Engineer: The target is a LUD domain-containing protein from Chloroflexota, and the binder is a 77-residue minibinder.

The target sequence is: MFAQFQSRLSAAGGVAHWAEDLAQAAEIIATHPALAEQRLIVPPAFAACQPWGALLPLLSARGIRLEEAMTPEHVADAPAGLSCASLAIAETGSVFLADNALAARIVGMLTLTHFVLVSAGQLVPLLDEAATLLQTLTRPGPQQQHYISLVTGPSRTADIERTLTIGVQGPRALCVIVVATPASDPSLFSSEEAKDRDNEQ

The starting binder sequence is: MKSIKIGDIKVFLYKDENGDAVVTAKRGDSPIPVQPNATPEQAERQLHLLAAVAGLPDGDLTEEQKEFVEDYKEMLR

Here is the predicted structure of the unmutated complex.
């Protein structure tokens, strides 16, 4: 699956990387030319995004200055931004991004190089397999997502002519990192939190 | 612009400002992304996907949905 995803994303002008874990993902990001200024824009509440929040200390340990996205003026033309995808599609080289918060969406819209994280478990062969995700994300109610994107590479000359996107202003780069094992074991703090709640019974 | 319904999903077909055929979909106020520059075969598969998203059982496309795919093919020519 990854080889097909990589081939299709490359044909669309993007780059796909395989990382075995978050440490390897942090190394790929930190050594990328877009991080020459050691500045990375992250969406609000990224630290709470499971499993990706654990990447942030690893990036900081490599000297990366993490900046939470606030406004378009703050984010515009920043060298690098980071998002997480809900699903990746091998047959099309595409990723699904979903966020109701504008401050999260501008990370991908306005940064010059967009890094996108997805787990290997969220890489599926066919677009048809997105049905359950889309059903969940579009379910009416307080958790409903109103802004869902299917991103198939950066703006290319052909895509630029059709979409009138950032490619007209200069090419926007897309780097997708597929992470094999992003999750880690629960902490001992989580066990002690459960013990504390036993006193309320 | 043409539109069909698949359960509670509304699907639109139109030409954009560059003359390219575009398919869009939404469920209430939630847009559902579709593959850009889809071939007619990919567009047909996307209608099956949208039926699944709407919670409809697997099955053949309706006559209305088949006409939608033919209209898309014609718009690509």
């Amino acid at each position: 699956m990854f080889a097909q995803f990589q081939s299709r994303l490359s044909a669309a002008g993007g780059v796909a990387h395989w990382a075995e874990d978050l440490a390897q993902a942090a190394e790929i990001i930190a050594t990328h030319p877009a991080l020459a200024e050691q500045r990375l824009i992250v969406p609000p509440a990224f630290a709470a995004c499971q499993p990706w929040g654990a990447l942030l200390p690893l990036l900081s340990a490599r000297g990366i200055r993490l900046e939470e996205a606030m406004t378009p003026e703050h984010v515009a033309d920043a060298p690098a931004g980071l998002s997480c995808a809900s699903l990746a599609i091998a047959e099309t080289g595409s990723v699904f991004l979903a966020d109701n918060a504008l401050a999260a969406r501008i990370v991908g819209m306005l940064t010059l190089t967009h890094f996108v994280l997805v787990s290997a478990g969220q890489l599926v062969p066919l677009l048809d397999e997105a049905a359950t995700l889309l059903q969940t994300l579009t379910r009416p109610g307080p958790q409903q997502q109103h802004y869902i994107s299917l991103v198939t590479g950066p703006s290319r000359t052909a895509d630029i002519e059709r979409t009138l996107t950032i490619g007209v202003q200069g090419p926007r780069a897309l780097c997708v990192i597929v992470v094999a094992t992003p999750a880690s074991d629960p902490s001992l703090f989580s066990s002690e939190e459960a013990k504390d709640r036993d006193n309320e019974q | 612009m043409k539109s069909i319904k698949i359960g509670d999903i509304k699907v639109f077909l139109y030409k954009d400002e560059n003359g390219d055929a575009v398919v869009t979909a939404k469920r209430g106020d939630s847009p559902i992304p579709v593959q850009p520059n889809a071939t007619p075969e990919q567009a047909e598969r996307q209608l099956h996907l949208l039926a699944a998203v709407a919670g409809l059982p697997d099955g053949d496309l309706t006559e209305e949905q088949k006409e939608f795919v033919e209209d898309y093919k014609e718009m690509l020519r």

Which part of the target are we looking at?

Analyst: The site includes a strand from Tyr147 to Val151, the loops at either end of it, and a helical face running from Leu127 to Thr138. Glu91, Thr92 and Phe96 also belong to it. Every structure and binding outcome we discuss is computed rather than measured.

Engineer: Imagine a binder that differs from the start only by Ala52 to Lys, in its first helix. How would its affinity compare?

Analyst: Its predicted affinity is higher. The starting design has no reliable placement on the target, whereas this variant settles with Lys52 against Ala131 of the target helix. Lysine's long side chain may reach a surface that alanine cannot. The mutation carries forward.

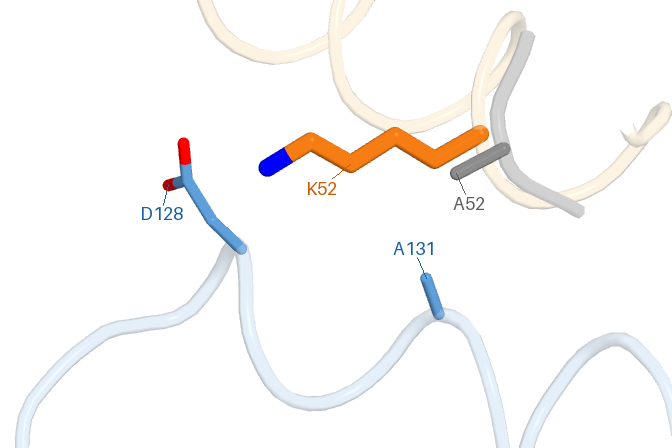
Binder Ala52 to Lys, with the old side chain in gray, the new one in orange, and target Asp128 and Ala131 in blue. The close-ups each come from a single predicted structure, whose polar contacts are dashed; only those that persist from model to model count as bonds in the text.

Engineer: Does Lys52 to Trp give the target a stronger partner than the best design so far?

Analyst: No, the prediction is a far weaker one. Where lysine rests against target Ala131, tryptophan leaves the whole binder without a dependable pose. The position may suit a long, flexible, charged side chain better than either a tiny one or a rigid ring system. Lys52 stays.

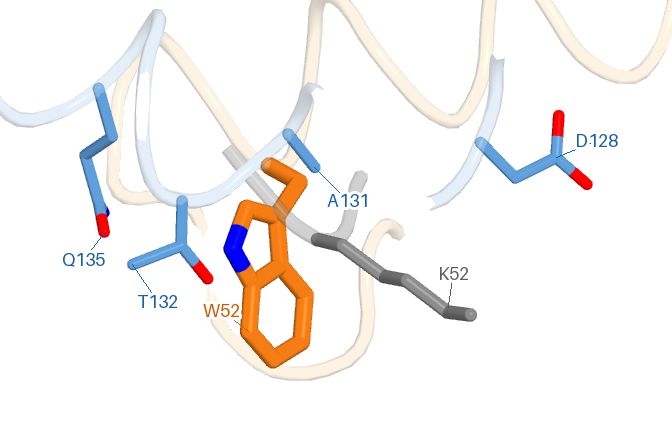
Binder Lys52 to Trp, with target Asp128, Ala131, Thr132 and Gln135.

Engineer: What is the effect of Val34 to Leu, in the binder's fourth strand?

Analyst: Strongly positive for predicted binding. Valine makes no consistent contact with the target, and leucine only grazes target Leu150, so the contacts alone do not explain so large a gain. Leucine reaches farther and branches farther from the backbone, which may let the strand sit more comfortably. Leu34 is kept.

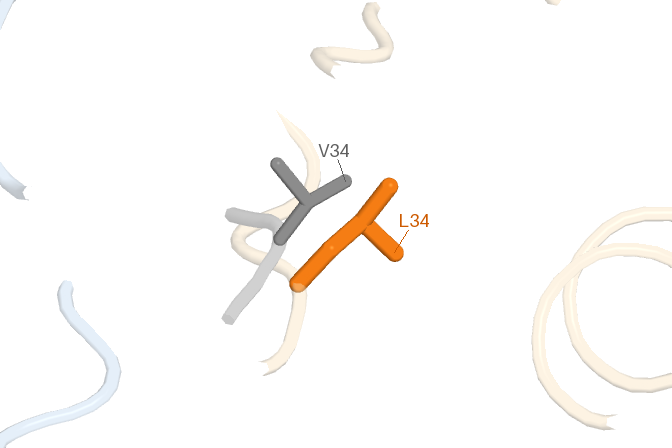
Binder Val34 to Leu, with no target residue close enough to be drawn.

Engineer: Suppose the next step changes its neighbor, Pro33 to Asp. How does affinity compare?

Analyst: It is predicted to rise. Proline lies against target Phe96, Ile148, Ser149 and Leu150. Aspartate still touches Ser149, and its backbone now hydrogen bonds to the backbones of Ile148 and Leu150, as neighboring strands do in a sheet. Proline has no amide hydrogen to donate, so removing it probably permits this pairing.

Nearby, binder Pro31 gains a backbone bond with target Ile148, binder Ile32 meets that same residue, and binder Gln35 meets target Thr152. The binder gives up Arg27's bond to the target Gln135 backbone, Ile32's contact with target Leu134, and Arg45's salt bridge to target Asp128. Asp33 carries forward.

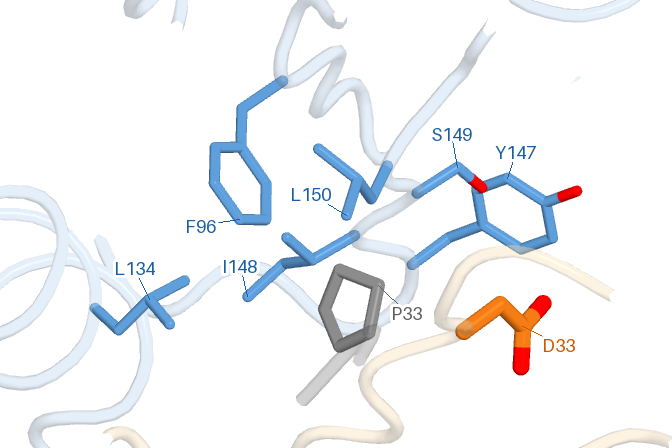
Binder Pro33 to Asp, with target Phe96, Leu134 and Tyr147 through Leu150.

Engineer: Back in the binder's helix, does Val53 to Tyr make a stronger partner?

Analyst: No, a much weaker one is expected. Valine nestles against target Ala131, Leu134 and Gln135, with its backbone hydrogen bonded to Gln135. Tyrosine loses Ala131, keeps the rest and adds a hydrogen bond to target Thr138, but the binder shifts. Its Arg27 and Ile32 both lose hold of Thr138, while its Gln35 gains a backbone bond with target Leu150 and contact with Val151. The large ring seems to displace the binder at a cost the new bonds do not repay. Val53 stays.

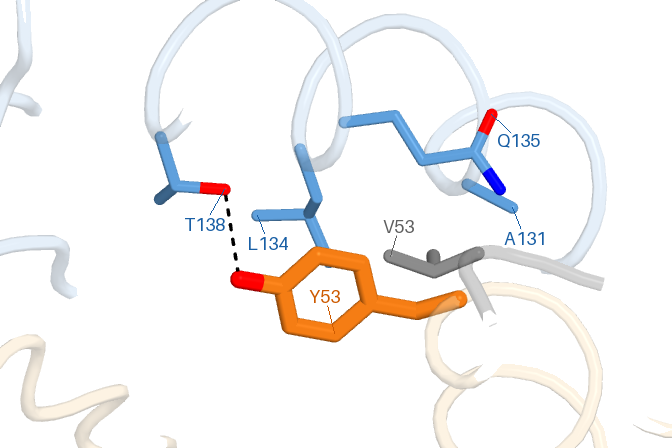
Binder Val53 to Tyr, with target Ala131, Leu134, Gln135 and Thr138.

Engineer: What does Leu34 to Ile do to binding?

Analyst: The computed effect is strongly negative. In the best design so far, Leu34 sits against target Leu150, and with isoleucine no trustworthy pose emerges. The two are isomers, which points to shape. Isoleucine, like the earlier valine, branches right beside the backbone, and both fare far worse than leucine. Leu34 remains.

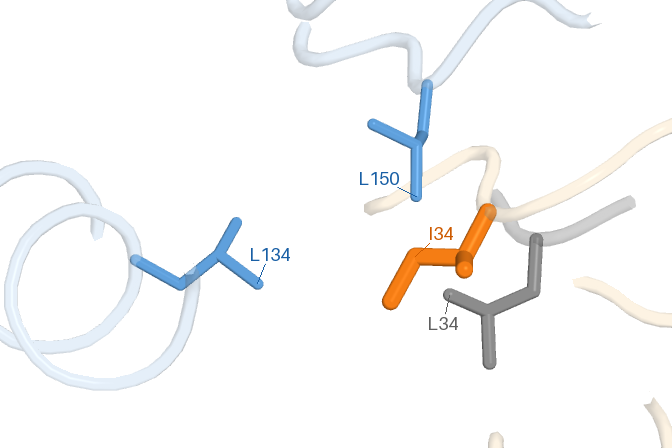
Binder Leu34 to Ile, with target Leu134 and Leu150.

Engineer: Picture Gln35 to Leu, in the loop after that binder strand. Where does affinity land?

Analyst: Far lower, by prediction. Glutamine contacts target Thr152, while leucine lies against Leu150 and Val151 instead. Farther along the strand, binder Pro31 loses its backbone bond with target Ile148. One reading is that the hydrophobic side chain settles among hydrophobic neighbors and strains the strand pairing. Gln35 is retained.

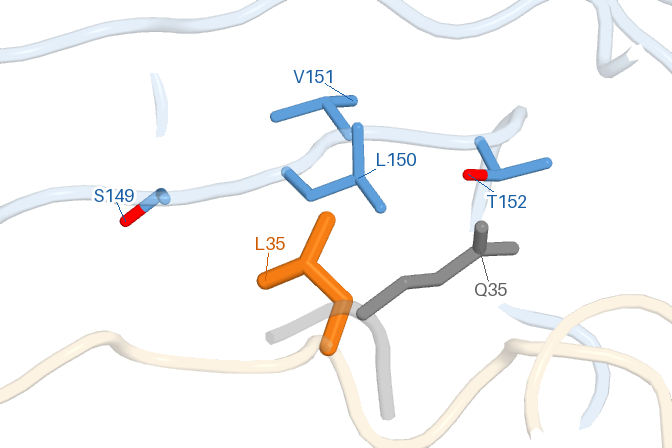
Binder Gln35 to Leu, with the old binder laid onto the new pose and target Ser149 through Thr152 drawn.

Engineer: Would Ser30 to His, at the other end of the binder strand, give the target a stronger partner?

Analyst: No, a far weaker one as modelled. Serine tucks against target Thr138 and hydrogen bonds to Gln144 and the backbone of Gln145. The histidine variant cannot be placed with confidence, so there are no new contacts to compare. A small hydroxyl probably fits this corner between the target's helix and loop, where a ring would be crowded. Ser30 stays.

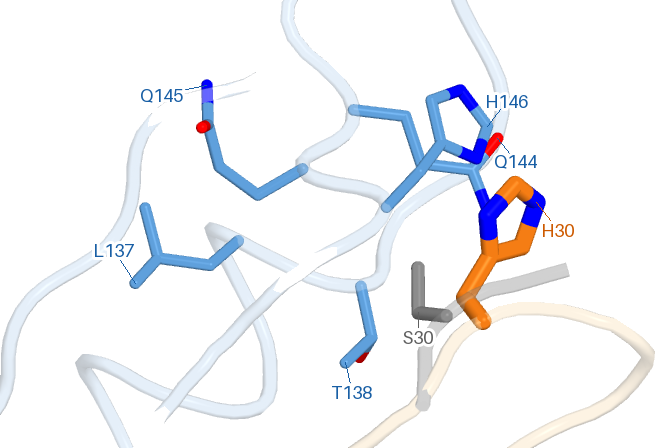
Binder Ser30 to His, with the variant laid onto the earlier design's pose beside target Leu137, Thr138 and Gln144 through His146.

Engineer: And the effect of Pro31 to Gln?

Analyst: Positive, in the prediction. Proline leans on target His146 and has a backbone bond with Ile148. Glutamine pairs through its backbone with both, plausibly because it supplies the amide hydrogen that proline lacks. Binder Ile32 also regains target Leu134, and binder Asn37 bonds to the backbones of target Thr152 and Pro154. Gln31 joins the best design so far.

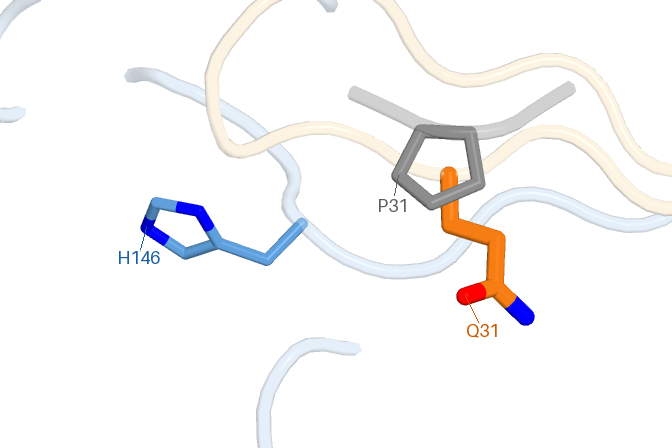
Binder Pro31 to Gln, with target His146.

Engineer: Take a version that differs only by Gln46 to Phe, in the binder's helix. How does it compare?

Analyst: It has higher computed affinity. Glutamine brushes target Leu127 and Leu150, and phenylalanine only brushes Leu150, so direct contact explains little. Elsewhere, binder Asp20 reaches target Thr157, binder Arg45 meets target Leu127, and binder Gln35 bonds to the target Pro154 backbone. The Asn37 bonds from the previous step disappear, as does binder Gln42's contact with target Thr92. A nonpolar ring may suit the nearby leucines and subtly adjust how the binder sits. Phe46 is kept.

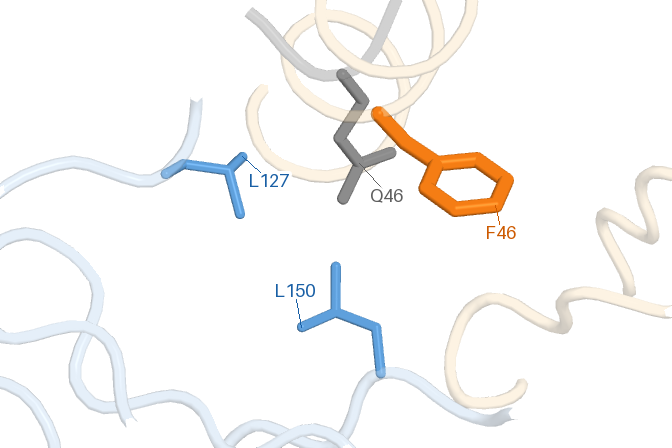
Binder Gln46 to Phe, with target Leu127 and Leu150.

Engineer: Does Asp16 to Glu, in the binder's second strand, make a stronger partner?

Analyst: No, an equivalent one is predicted. Neither residue holds a lasting contact with the target, and the charge is unchanged. Binder Arg45 loses its contact with target Leu127, apparently at little cost. Asp16 stays.

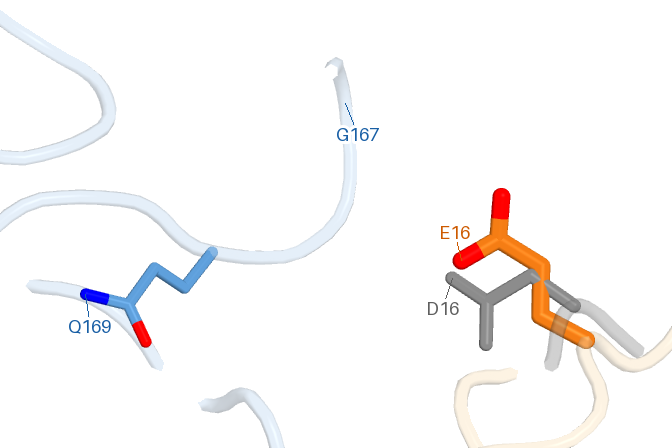
Binder Asp16 to Glu, with target Gly167 and Gln169.

Engineer: What is the effect of Gln42 to Met, in the binder's helix?

Analyst: Neutral for modelled binding. Glutamine just skims target Thr152, whereas methionine rests on Thr92. Both side chains are flexible and similar in length, and the added contact seems too minor to matter. The design keeps Gln42.

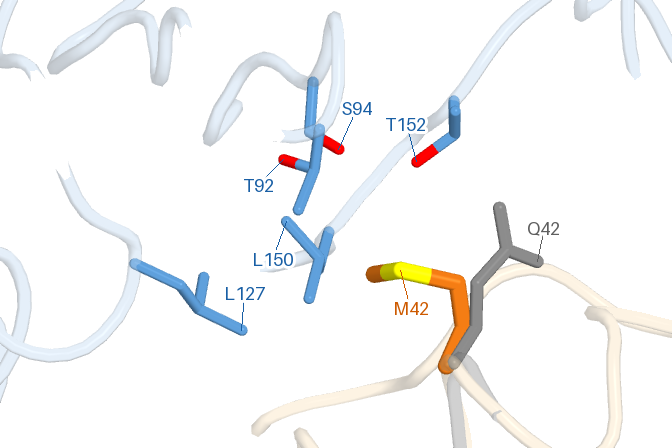
Binder Gln42 to Met, with target Thr92, Ser94, Leu127, Leu150 and Thr152.

Engineer: Imagine Asp29 to His, in the loop leading into the binder's fourth strand. How would affinity change?

Analyst: It is expected to stay roughly the same. Either residue hydrogen bonds to target His146 through its own backbone, which may be why replacing an acid with a ring makes so little difference. Asp29 remains.

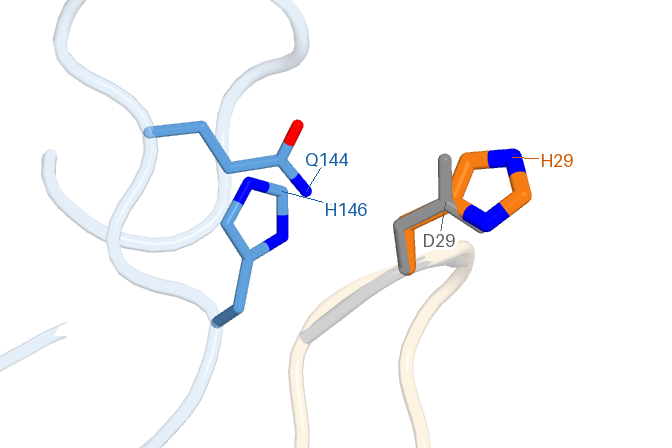
Binder Asp29 to His, with target Gln144 and His146.

Engineer: Does the target get a stronger partner from Gln31 to Trp?

Analyst: No, the prediction is a comparable one. Tryptophan preserves the backbone pairing with target His146 and Ile148 and adds contact with Tyr147, while binder Ile32 loses target Leu134. Since glutamine beats proline and tryptophan matches glutamine, the backbone probably matters more here than the side chain. Gln31 stays.

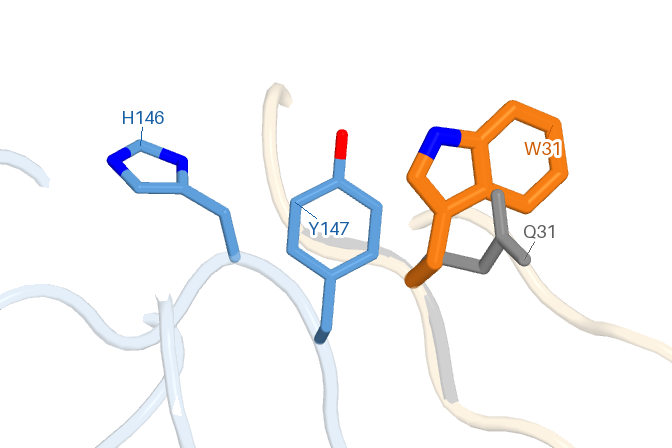
Binder Gln31 to Trp, with target His146 and Tyr147.

Engineer: What does Asp33 to Gln do to binding?

Analyst: The computed effect is neutral. Glutamine keeps the backbone bonds with target Ile148 and Leu150 but drops aspartate's contact with Ser149, and binder Gln31 picks up target Tyr147. This suggests that aspartate's advantage over proline comes from its free backbone amide, with little owed to its charge. Asp33 is retained.

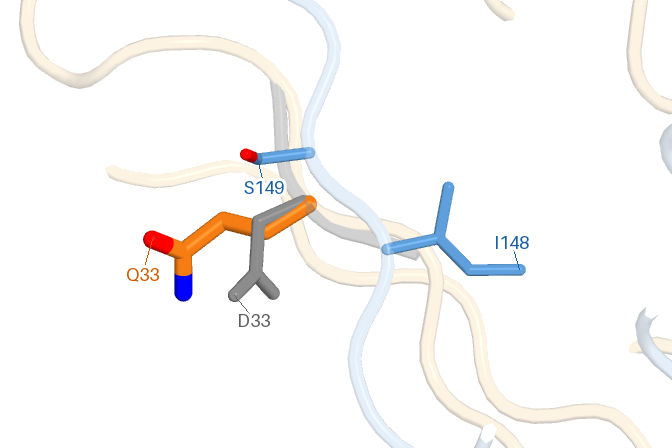
Binder Asp33 to Gln, with target Ile148 and Ser149.

Engineer: Which design comes out best overall?

Analyst: The one combining Pro31 to Gln, Pro33 to Asp, Val34 to Leu, Gln46 to Phe and Ala52 to Lys. It is predicted to bind far better than the start, with a confidently modelled interface.

Its sequence is: MKSIKIGDIKVFLYKDENGDAVVTAKRGDSQIDLQPNATPEQAERFLHLLAKVAGLPDGDLTEEQKEFVEDYKEMLR

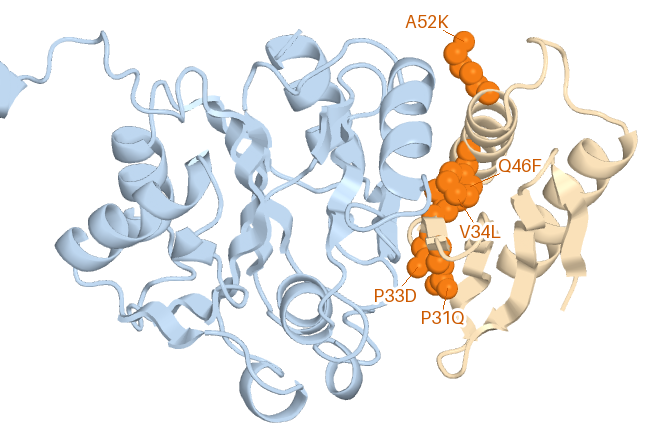
The whole final complex, with the target in pale blue, the binder in pale orange, and the side chains that differ from the start as orange spheres.

Engineer: So what does this target want from a binder?

Analyst: The predictions favor a binder strand that pairs with the target backbone at His146, Ile148 and Leu150. Binder positions 31 and 33 carry much of that pairing and accept different side chains, apparently so long as the backbone can donate a hydrogen bond. Their neighbors look more selective: a small, polar serine at 30, leucine at 34 against target Leu150, and glutamine at 35, which in the best design extends the pairing and bonds to the target backbone from Thr152 to Pro154.

The favored design also covers the target helix with aliphatic side chains. Binder Ile32, Leu49 and Val53 all meet target Leu134, though no step varies the first two. Beside them, the predictions prefer a flexible lysine at 52, lying over target Asp128 and Ala131, and phenylalanine over glutamine at 46. The mutations at binder positions 16, 29 and 42 make little difference.

On the binder, the predictions argue against proline at 31 or 33, side chains that branch beside the backbone at 34, leucine in place of the polar residue at 35, and bulky rings at 30, 52 or 53.